A phenylalanine lies on a short helix near the target's C-terminal end, its aromatic ring offering a broad nonpolar surface in a stretch rich in glutamates and lysines. The target is the polymerase beta nucleotidyltransferase domain-containing protein of Clostridium beijerinckii, possibly just one domain of it.

Target sequence: MMDKNLLIMNLKNMMIGLCPDEKFNGISLYLFGSSIKAISSFKDIDIILIYNKKYNNINSIINLRKNMIEYWRKECDIVLDIILLDTCEEREVKFIKKTKAEIIYSK

The binder is a nanobody of 119 residues, numbered sequentially along the chain and not by an antibody scheme.

Starting design: QVQLVESGGGLVQAGGSLRLSCAASGSFLGRDRAGWYRQAPGKQRELVATIFGNGITMYADSVKGRFTISRDNAKNTVYLQMNSLKPEDTAVYYCRHQYVRVIEDSEYWGQGTQVTVSS

Predicted complex (target, then binder):
Amino acid sequence: MMDKNLLIMNLKNMMIGLCPDEKFNGISLYLFGSSIKAISSFKDIDIILIYNKKYNNINSIINLRKNMIEYWRKECDIVLDIILLDTCEEREVKFIKKTKAEIIYSK
Amino acid sequence: QVQLVESGGGLVQAGGSLRLSCAASGSFLGRDRAGWYRQAPGKQRELVATIFGNGITMYADSVKGRFTISRDNAKNTVYLQMNSLKPEDTAVYYCRHQYVRVIEDSEYWGQGTQVTVSS
Repeated sequence: MMDKNLLIMNLKNMMIGLCPDEKFNGISLYLFGSSIKAISSFKDIDIILIYNKKYNNINSIINLRKNMIEYWRKECDIVLDIILLDTCEEREVKFIKKTKAEIIYSK
Repeated sequence: QVQLVESGGGLVQAGGSLRLSCAASGSFLGRDRAGWYRQAPGKQRELVATIFGNGITMYADSVKGRFTISRDNAKNTVYLQMNSLKPEDTAVYYCRHQYVRVIEDSEYWGQGTQVTVSS
């Protein structure tokens, strides 16, 4: 069973590698879902990527998500399930509060 | 290429119900997210409801308890059941679909369907 602290560290390292200082300002990544302890069953890891569309166009964010999936697939057998939400959409639905999502990375 | 066709809008009295449909056509390889947005005259487009690939649904606070989003994957169709309609629900409603694939990433919008709720 993968330790949650190790998972968080690996997710942070992935984001640092994929988000150079000059790109992707106004993004944050959160971990949610209750099944992390049962990783031996090959369950998905649930994350949400929040982006401010004032600083990021959607095509760049979709490409970042694709690179995250590819990065993670090369490094781990566990599937990464990434939900995209902009800051206006998050304000309307309050996904972070309702899922008690935990912040992993912010830039 | 994917085409989205909204239907089910119209004029309805306050307290009434409408069901919007959004059928996706063309080469449809997968669906990460689908949702409904609305735009009233002179206002910004806002998220109403969304359904994610894992089945999670989320609603704007203004429609929670009154609106229900659902999906029929066999028909490539997303629905919005709107109950207890209020005049402030009057808007053009837009369907949005989003996909993330190794070769093709895209989002698609419908042309919109008018919903008018009279008092």

None of these binders has been made or tested, and all structures and binding effects are predictions. The phenylalanine is target F95. The site around it takes in strand residues D81 and I83 to L85, loop residue F32, and helical stretches from I58 to I69 and from E89 to T99. The starting design cannot be placed on the target with confidence.

Trial 1. The T57I/D105I variant is predicted to be a stronger binder than the starting design. It settles into a defined position, with CDR3 residue I105 against target I62 and R65, while I57 in CDR2 makes no lasting contact. Trading a carboxylate for a hydrocarbon plausibly suits I62 and the aliphatic stem of R65, though neither mutation is tried alone. Both carry forward, making this the best design so far.

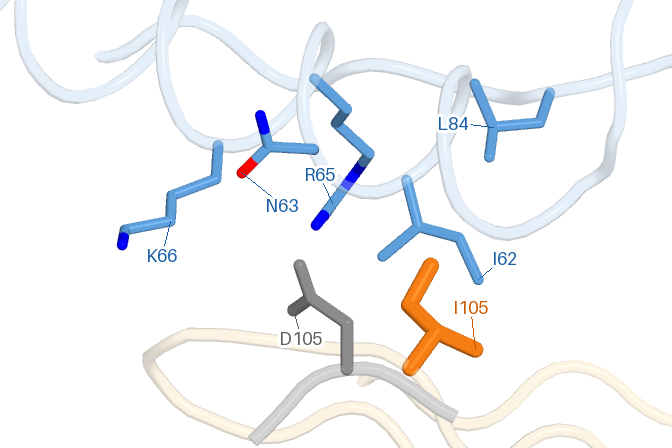
D105I near target I62, R65 and K66, with the old side chain in gray, the new one in orange and target residues in blue. The close-ups each come from a single predicted structure, whose polar contacts are dashed; the text follows the consensus of the predictions, so the two can differ.

Trial 2. With M58L/I105N, the binder is expected to hold the target far less firmly than the best design so far. Before the change, M58 in CDR2 rests on target V93, F95 and K98, and I105 on I62 and R65; afterwards the model has no reliable placement. Leucine branches where methionine is slender, and asparagine brings a polar amide to a nonpolar contact. Either could be responsible.

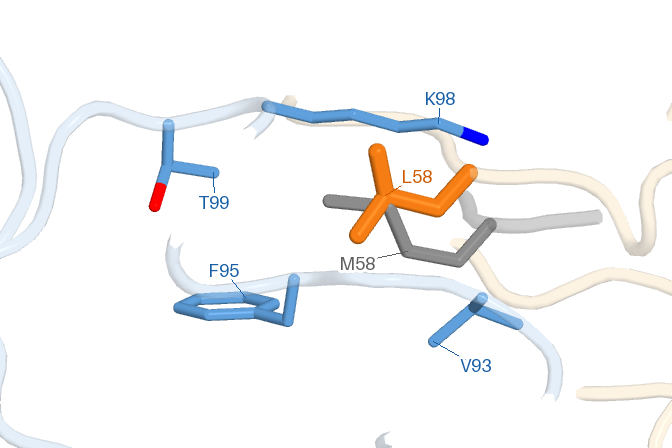
M58L beside target V93, F95, K98 and T99.

Trial 3. Judged against the best design so far, R33K/I105M confers greatly diminished predicted binding. R33 in CDR1 forms a salt bridge with target E89 and a hydrogen bond to the backbone of L84, and the variant's position becomes uncertain. Lysine keeps the charge but lacks the broad guanidinium that may let arginine serve both partners. The more flexible M105 could also contribute.

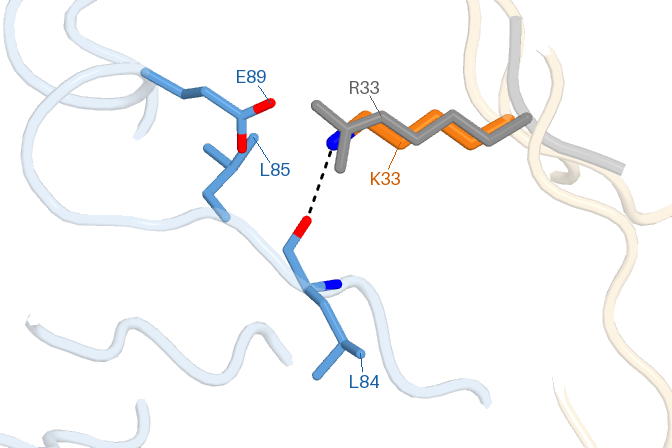
R33K beside target L84, L85 and E89.

Trial 4. The R31Y/Y59H variant is modelled as a weaker binder than the best design so far. R31 in CDR1 pairs with target D81, and Y59 in CDR2 hydrogen-bonds through its backbone to target K98. Tyrosine cannot replace the salt bridge, whereas histidine could in principle keep a backbone bond. The variant is not placed reliably enough to tell what survives.

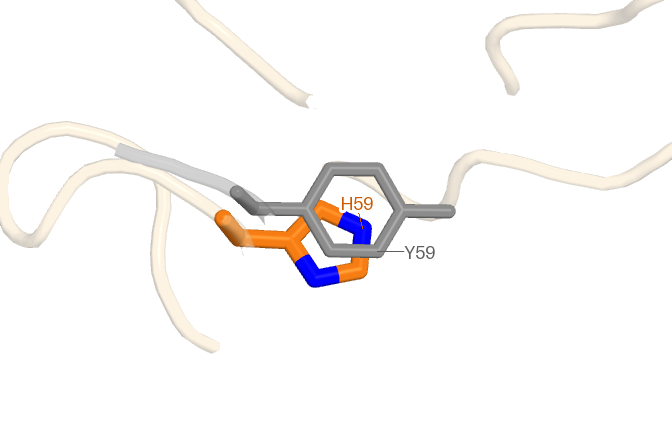
Y59H, with no target residue close enough to be drawn.

Trial 5. With R33L, the binder is predicted to hold the target much less firmly. Leucine can neither pair with target E89 nor donate a side-chain hydrogen bond to the L84 backbone, and the complex loses its defined arrangement. As a lone mutation, this shows that the prediction depends on R33, probably through those polar contacts.

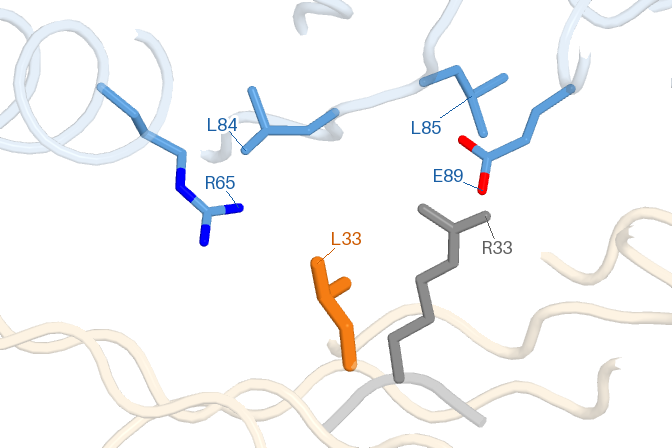
R33L among target R65, L84, L85 and E89.

Trial 6. Against the best design so far, F52W brings a large drop in computed binding. F52 in CDR2 nestles against target I83, L85 and F95, while the tryptophan variant finds no dependable position. Both side chains are aromatic, so the inference is that this hydrophobic patch is selective about shape and accommodates a phenyl ring better than an indole.

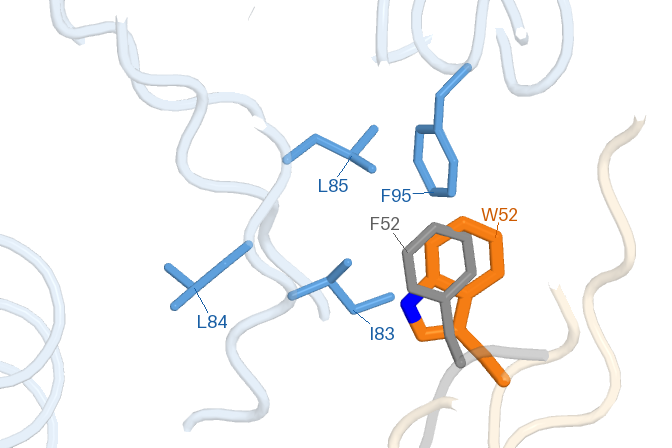
F52W beside target I83, L84, L85 and F95.

Trial 7. The R31L/V100T/E104Y variant is predicted to be a much weaker binder than the best design so far. It gives up the salt bridge from R31 to target D81 and adds a hydroxyl in CDR3 where V100 grazes target R65. E104 has no persistent contact to lose. The variant's placement is unresolved, and the loss cannot be assigned to one mutation.

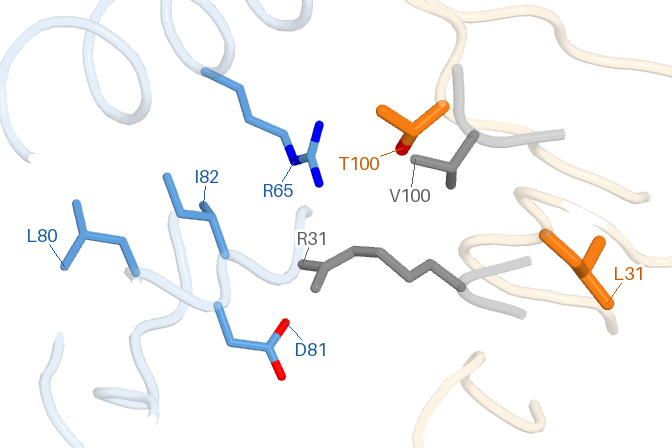
V100T and R31L, with the variant laid onto the earlier design's pose, near target R65, L80, D81 and I82.

Trial 8. With F52Q/Y59R/I103L, the modelled binder holds the target far less firmly. Glutamine puts an amide where F52 meets target I83, L85 and F95. R59 adds positive charge at the position bonded to target K98, and L103 reshapes a CDR3 side chain that lies on target K66. No clear binding mode remains. Losing the ring is a plausible cause, but it is not isolated here.

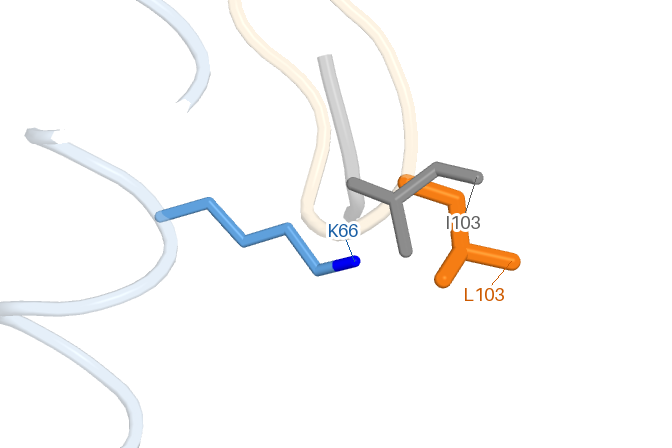
I103L near target K66, with the variant laid onto the earlier design's pose.

Trial 9. Relative to the best design so far, N54E/Y59K confers sharply diminished predicted binding. N54 in CDR2 sits lightly against target F32, D46, D81 and I83, so a glutamate would bring negative charge toward the aspartates. K59 similarly adds positive charge where the backbone meets target K98. Repulsion at either spot is possible, though the variant's position is too uncertain to confirm it.

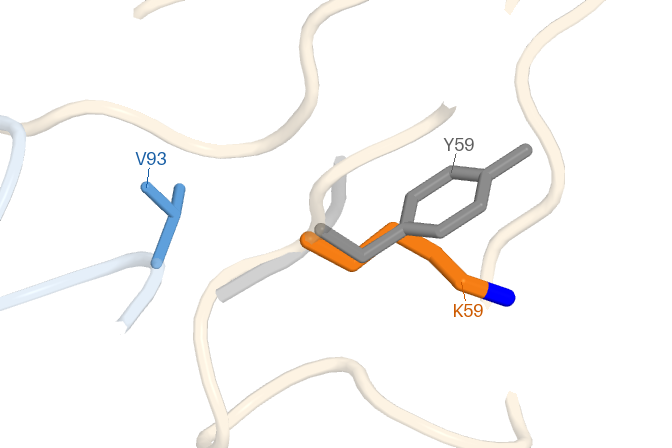
Y59K near target V93.

Trial 10. The I103V variant is computed to be a weaker binder than the best design so far. Valine is a methylene smaller than isoleucine and keeps its branch next to the backbone. It lies against target K66 just as isoleucine does, so the contacts do not explain the decline.

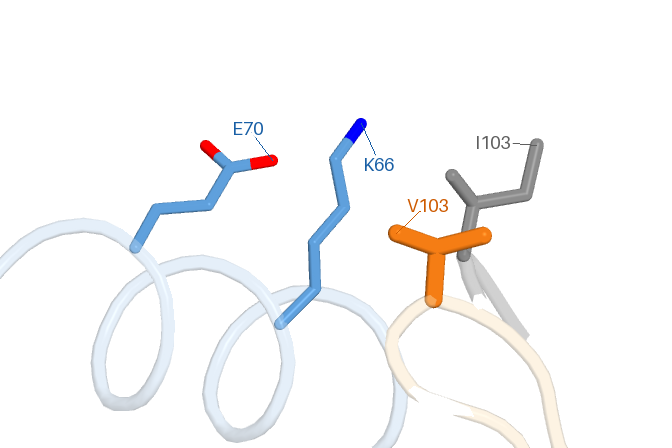
I103V beside target K66 and E70.

Trial 11. With F52K/E104S, the binder is expected to hold the target much less firmly. E104 has no regular partner, whereas F52 covers target I83, L85 and F95, and the variant cannot be positioned with any assurance. Burying a lysine's charge on that patch would be costly, which makes F52K the likelier cause.

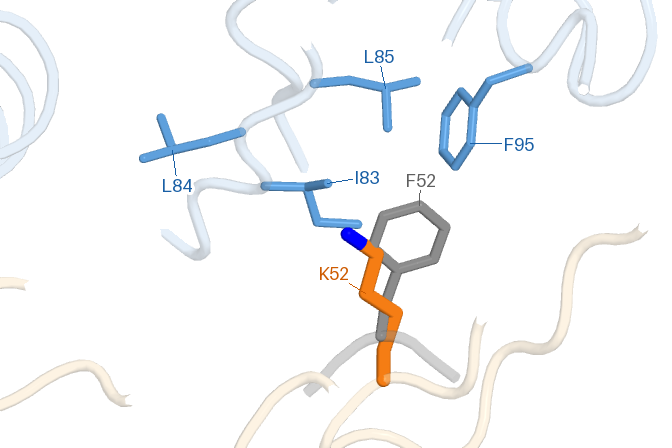
F52K, with the variant laid onto the earlier design's pose, beside target I83, L84, L85 and F95.

Trial 12. Compared with the best design so far, F52V/I105Y gives greatly reduced predicted binding. Valine stays hydrophobic but may be too short to span target I83, L85 and F95, while tyrosine puts a bulky ring where I105 meets target I62 and R65. Both hydrophobic contacts are altered at once, and the binder's placement becomes doubtful.

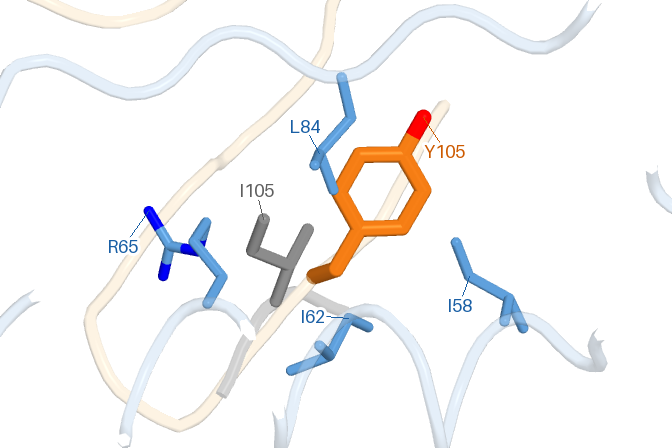
I105Y among target I58, I62, R65 and L84.

Trial 13. The F52V/I105W variant is predicted to be a far weaker binder than the best design so far. An even larger ring now replaces the isoleucine facing target I62 and R65, and again no trustworthy arrangement emerges. Because this trial and the previous one share F52V, they cannot show whether position 105 itself rejects aromatic residues.

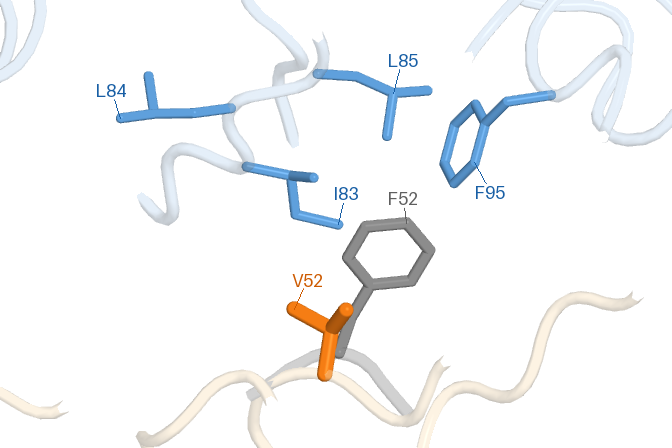
F52V, with the variant laid onto the earlier design's pose, beside target I83, L84, L85 and F95.

Trial 14. With R31A/N54Y, the binder holds the target far less firmly in the prediction. Alanine removes the charge that pairs with target D81, and tyrosine may crowd the spot where N54 skims target F32, D46, D81 and I83. The model no longer settles on a position, and the two effects cannot be separated.

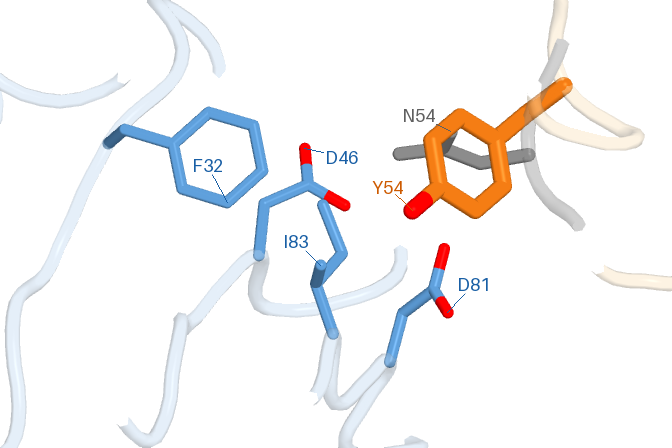
N54Y among target F32, D46, D81 and I83.

Trial 15. Judged against the best design so far, L29F/D32Y/V100I confers improved predicted binding. CDR1 positions 29 and 32 make no sustained target contact before or after, and I100 brushes target R65 much as valine does. The contacts leave the gain unexplained, although a change in loop shape is conceivable. All three mutations carry forward in the new best design so far.

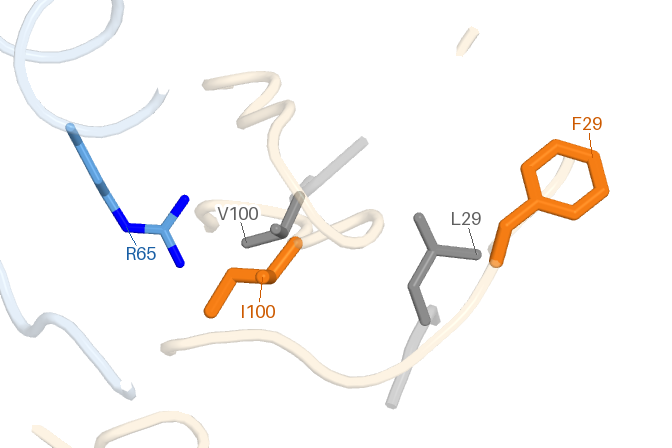
V100I and L29F, with target R65 drawn.

Trial 16. The I103G variant is modelled as a stronger binder than the best design so far. I103 lies on target K66 and I69, whereas glycine only skims I62 and K66. Its neighbors adjust: binder V102 now rests on K66, and I105 gains target I58 while losing R65. Since valine at 103 lowers predicted binding, smaller is not simply better; glycine's backbone freedom may be what lets CDR3 reseat along the helix. I103G is kept.

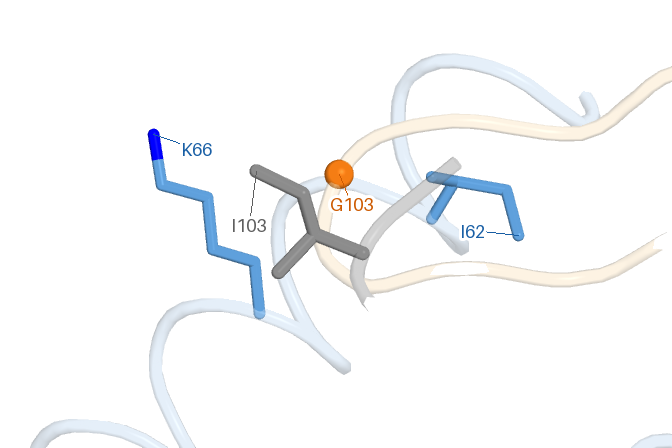
I103G near target I62 and K66, with the old binder laid onto the new pose.

Trial 17. With R31P/I100P/G103R, the binder is expected to hold the target less firmly than the best design so far. P31 loses the salt bridge to target D81, and P100 only grazes R65, where I100 now sits snugly. R103 reaches target K66, but the contacts of binder V102 with K66 and I105 with I58 disappear. This fits a reversal of the CDR3 adjustment, though the prolines may share the cost.

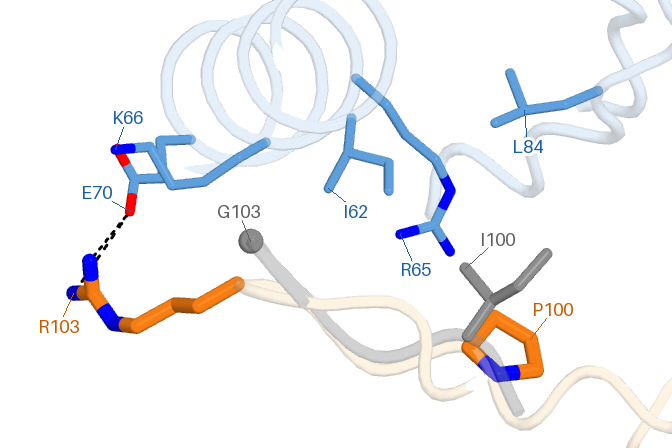
I100P and G103R near target I62, R65, K66, E70 and L84.

Trial 18. Against the best design so far, V102I/E104Y confers better computed binding. I102 keeps the contact with target K66 and extends to I69, while Y104 touches I62 only lightly, as the glutamate does. The added hydrophobic contact is a reasonable explanation, but the tyrosine's share is unknown. Both mutations carry forward.

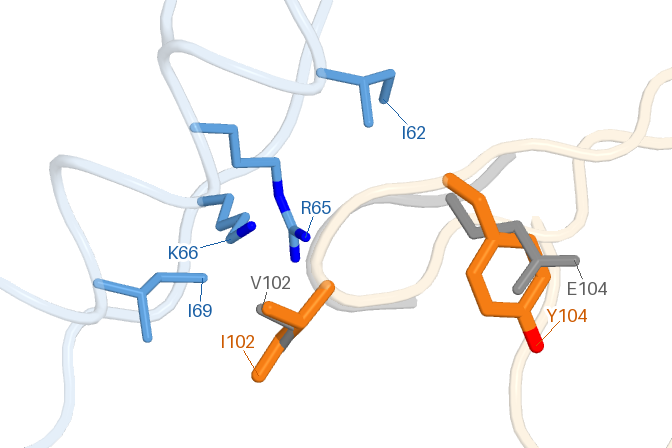
V102I and E104Y beside target I62, R65, K66 and I69.

Trial 19. The R31L/M58L variant is predicted to be a much weaker binder than the best design so far. L31 loses what is by now a faint contact with target D81. L58 keeps target V93 and F95 and adds L85, while binder F52 loses L85 and F95 and the Y59 backbone bond to K98 breaks. Binder Y32 and N54 gain hydrogen bonds to the L84 backbone and D81, and I56 meets I83, yet these do not compensate. Leucine may be displacing F52 from its patch, although M58L is never tried alone.

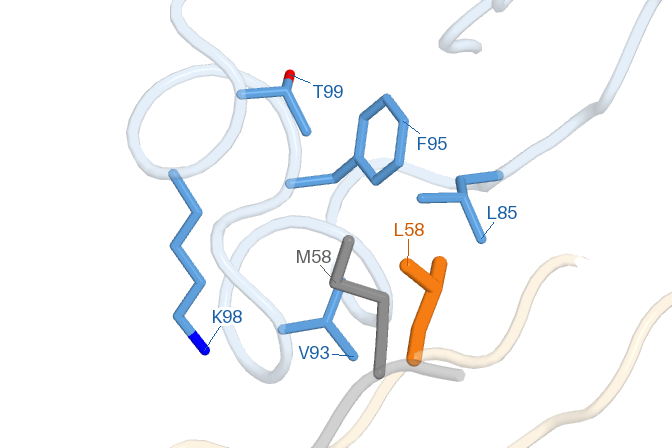
M58L among target L85, V93, F95, K98 and T99.

The overall best is the design from trial 18, which carries L29F/D32Y/T57I/V100I/V102I/I103G/E104Y/D105I. It is predicted to bind far better than the starting design, and its interface is modelled with confidence.

Final design: QVQLVESGGGLVQAGGSLRLSCAASGSFFGRYRAGWYRQAPGKQRELVATIFGNGIIMYADSVKGRFTISRDNAKNTVYLQMNSLKPEDTAVYYCRHQYIRIGYISEYWGQGTQVTVSS

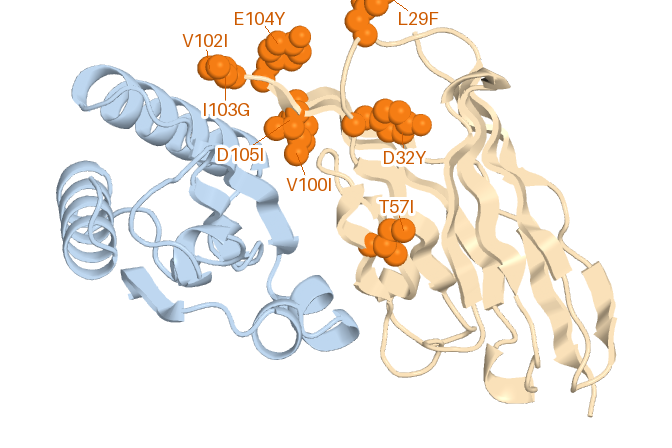
The whole final complex, with the target in pale blue, the binder in pale orange and the side chains that differ from the start as orange spheres.

The predictions favor a binder that covers the hydrophobic patch around target F95 with well-matched shapes. Binder F52 lies on I83, L85 and F95, with M58 on V93 and F95, I56 on target F32, and framework L47 on E89 and V93. Phenylalanine is preferred to tryptophan at 52, and the variants carrying valine, glutamine or lysine there also fare poorly, as do both with leucine at 58.

Target E89 calls for positive charge and hydrogen-bond donors, supplied by binder R33, R96 and Y37, with direct evidence for keeping R33. Nearby, binder D61 forms salt bridges with target K94 and K98 and a backbone hydrogen bond with E92, A60 rests on E92, and the Y59 backbone bonds to K98. Binder E46 and K64 sit close to like charges on target E92 and K98, respectively, and no trial probes either.

Along the target helix from I58 to I69, the predictions favor aliphatic side chains in CDR3: I100 on R65, I102 on K66 and I69, and I105 on I58 and I62, with glycine at 103 apparently letting them settle. They argue against resizing or adding polarity to F52, removing the charge of R33, or putting a branched side chain back at 103. Replacing R31, N54, Y59 or I105 also calls for caution, though that evidence comes only from combined mutations.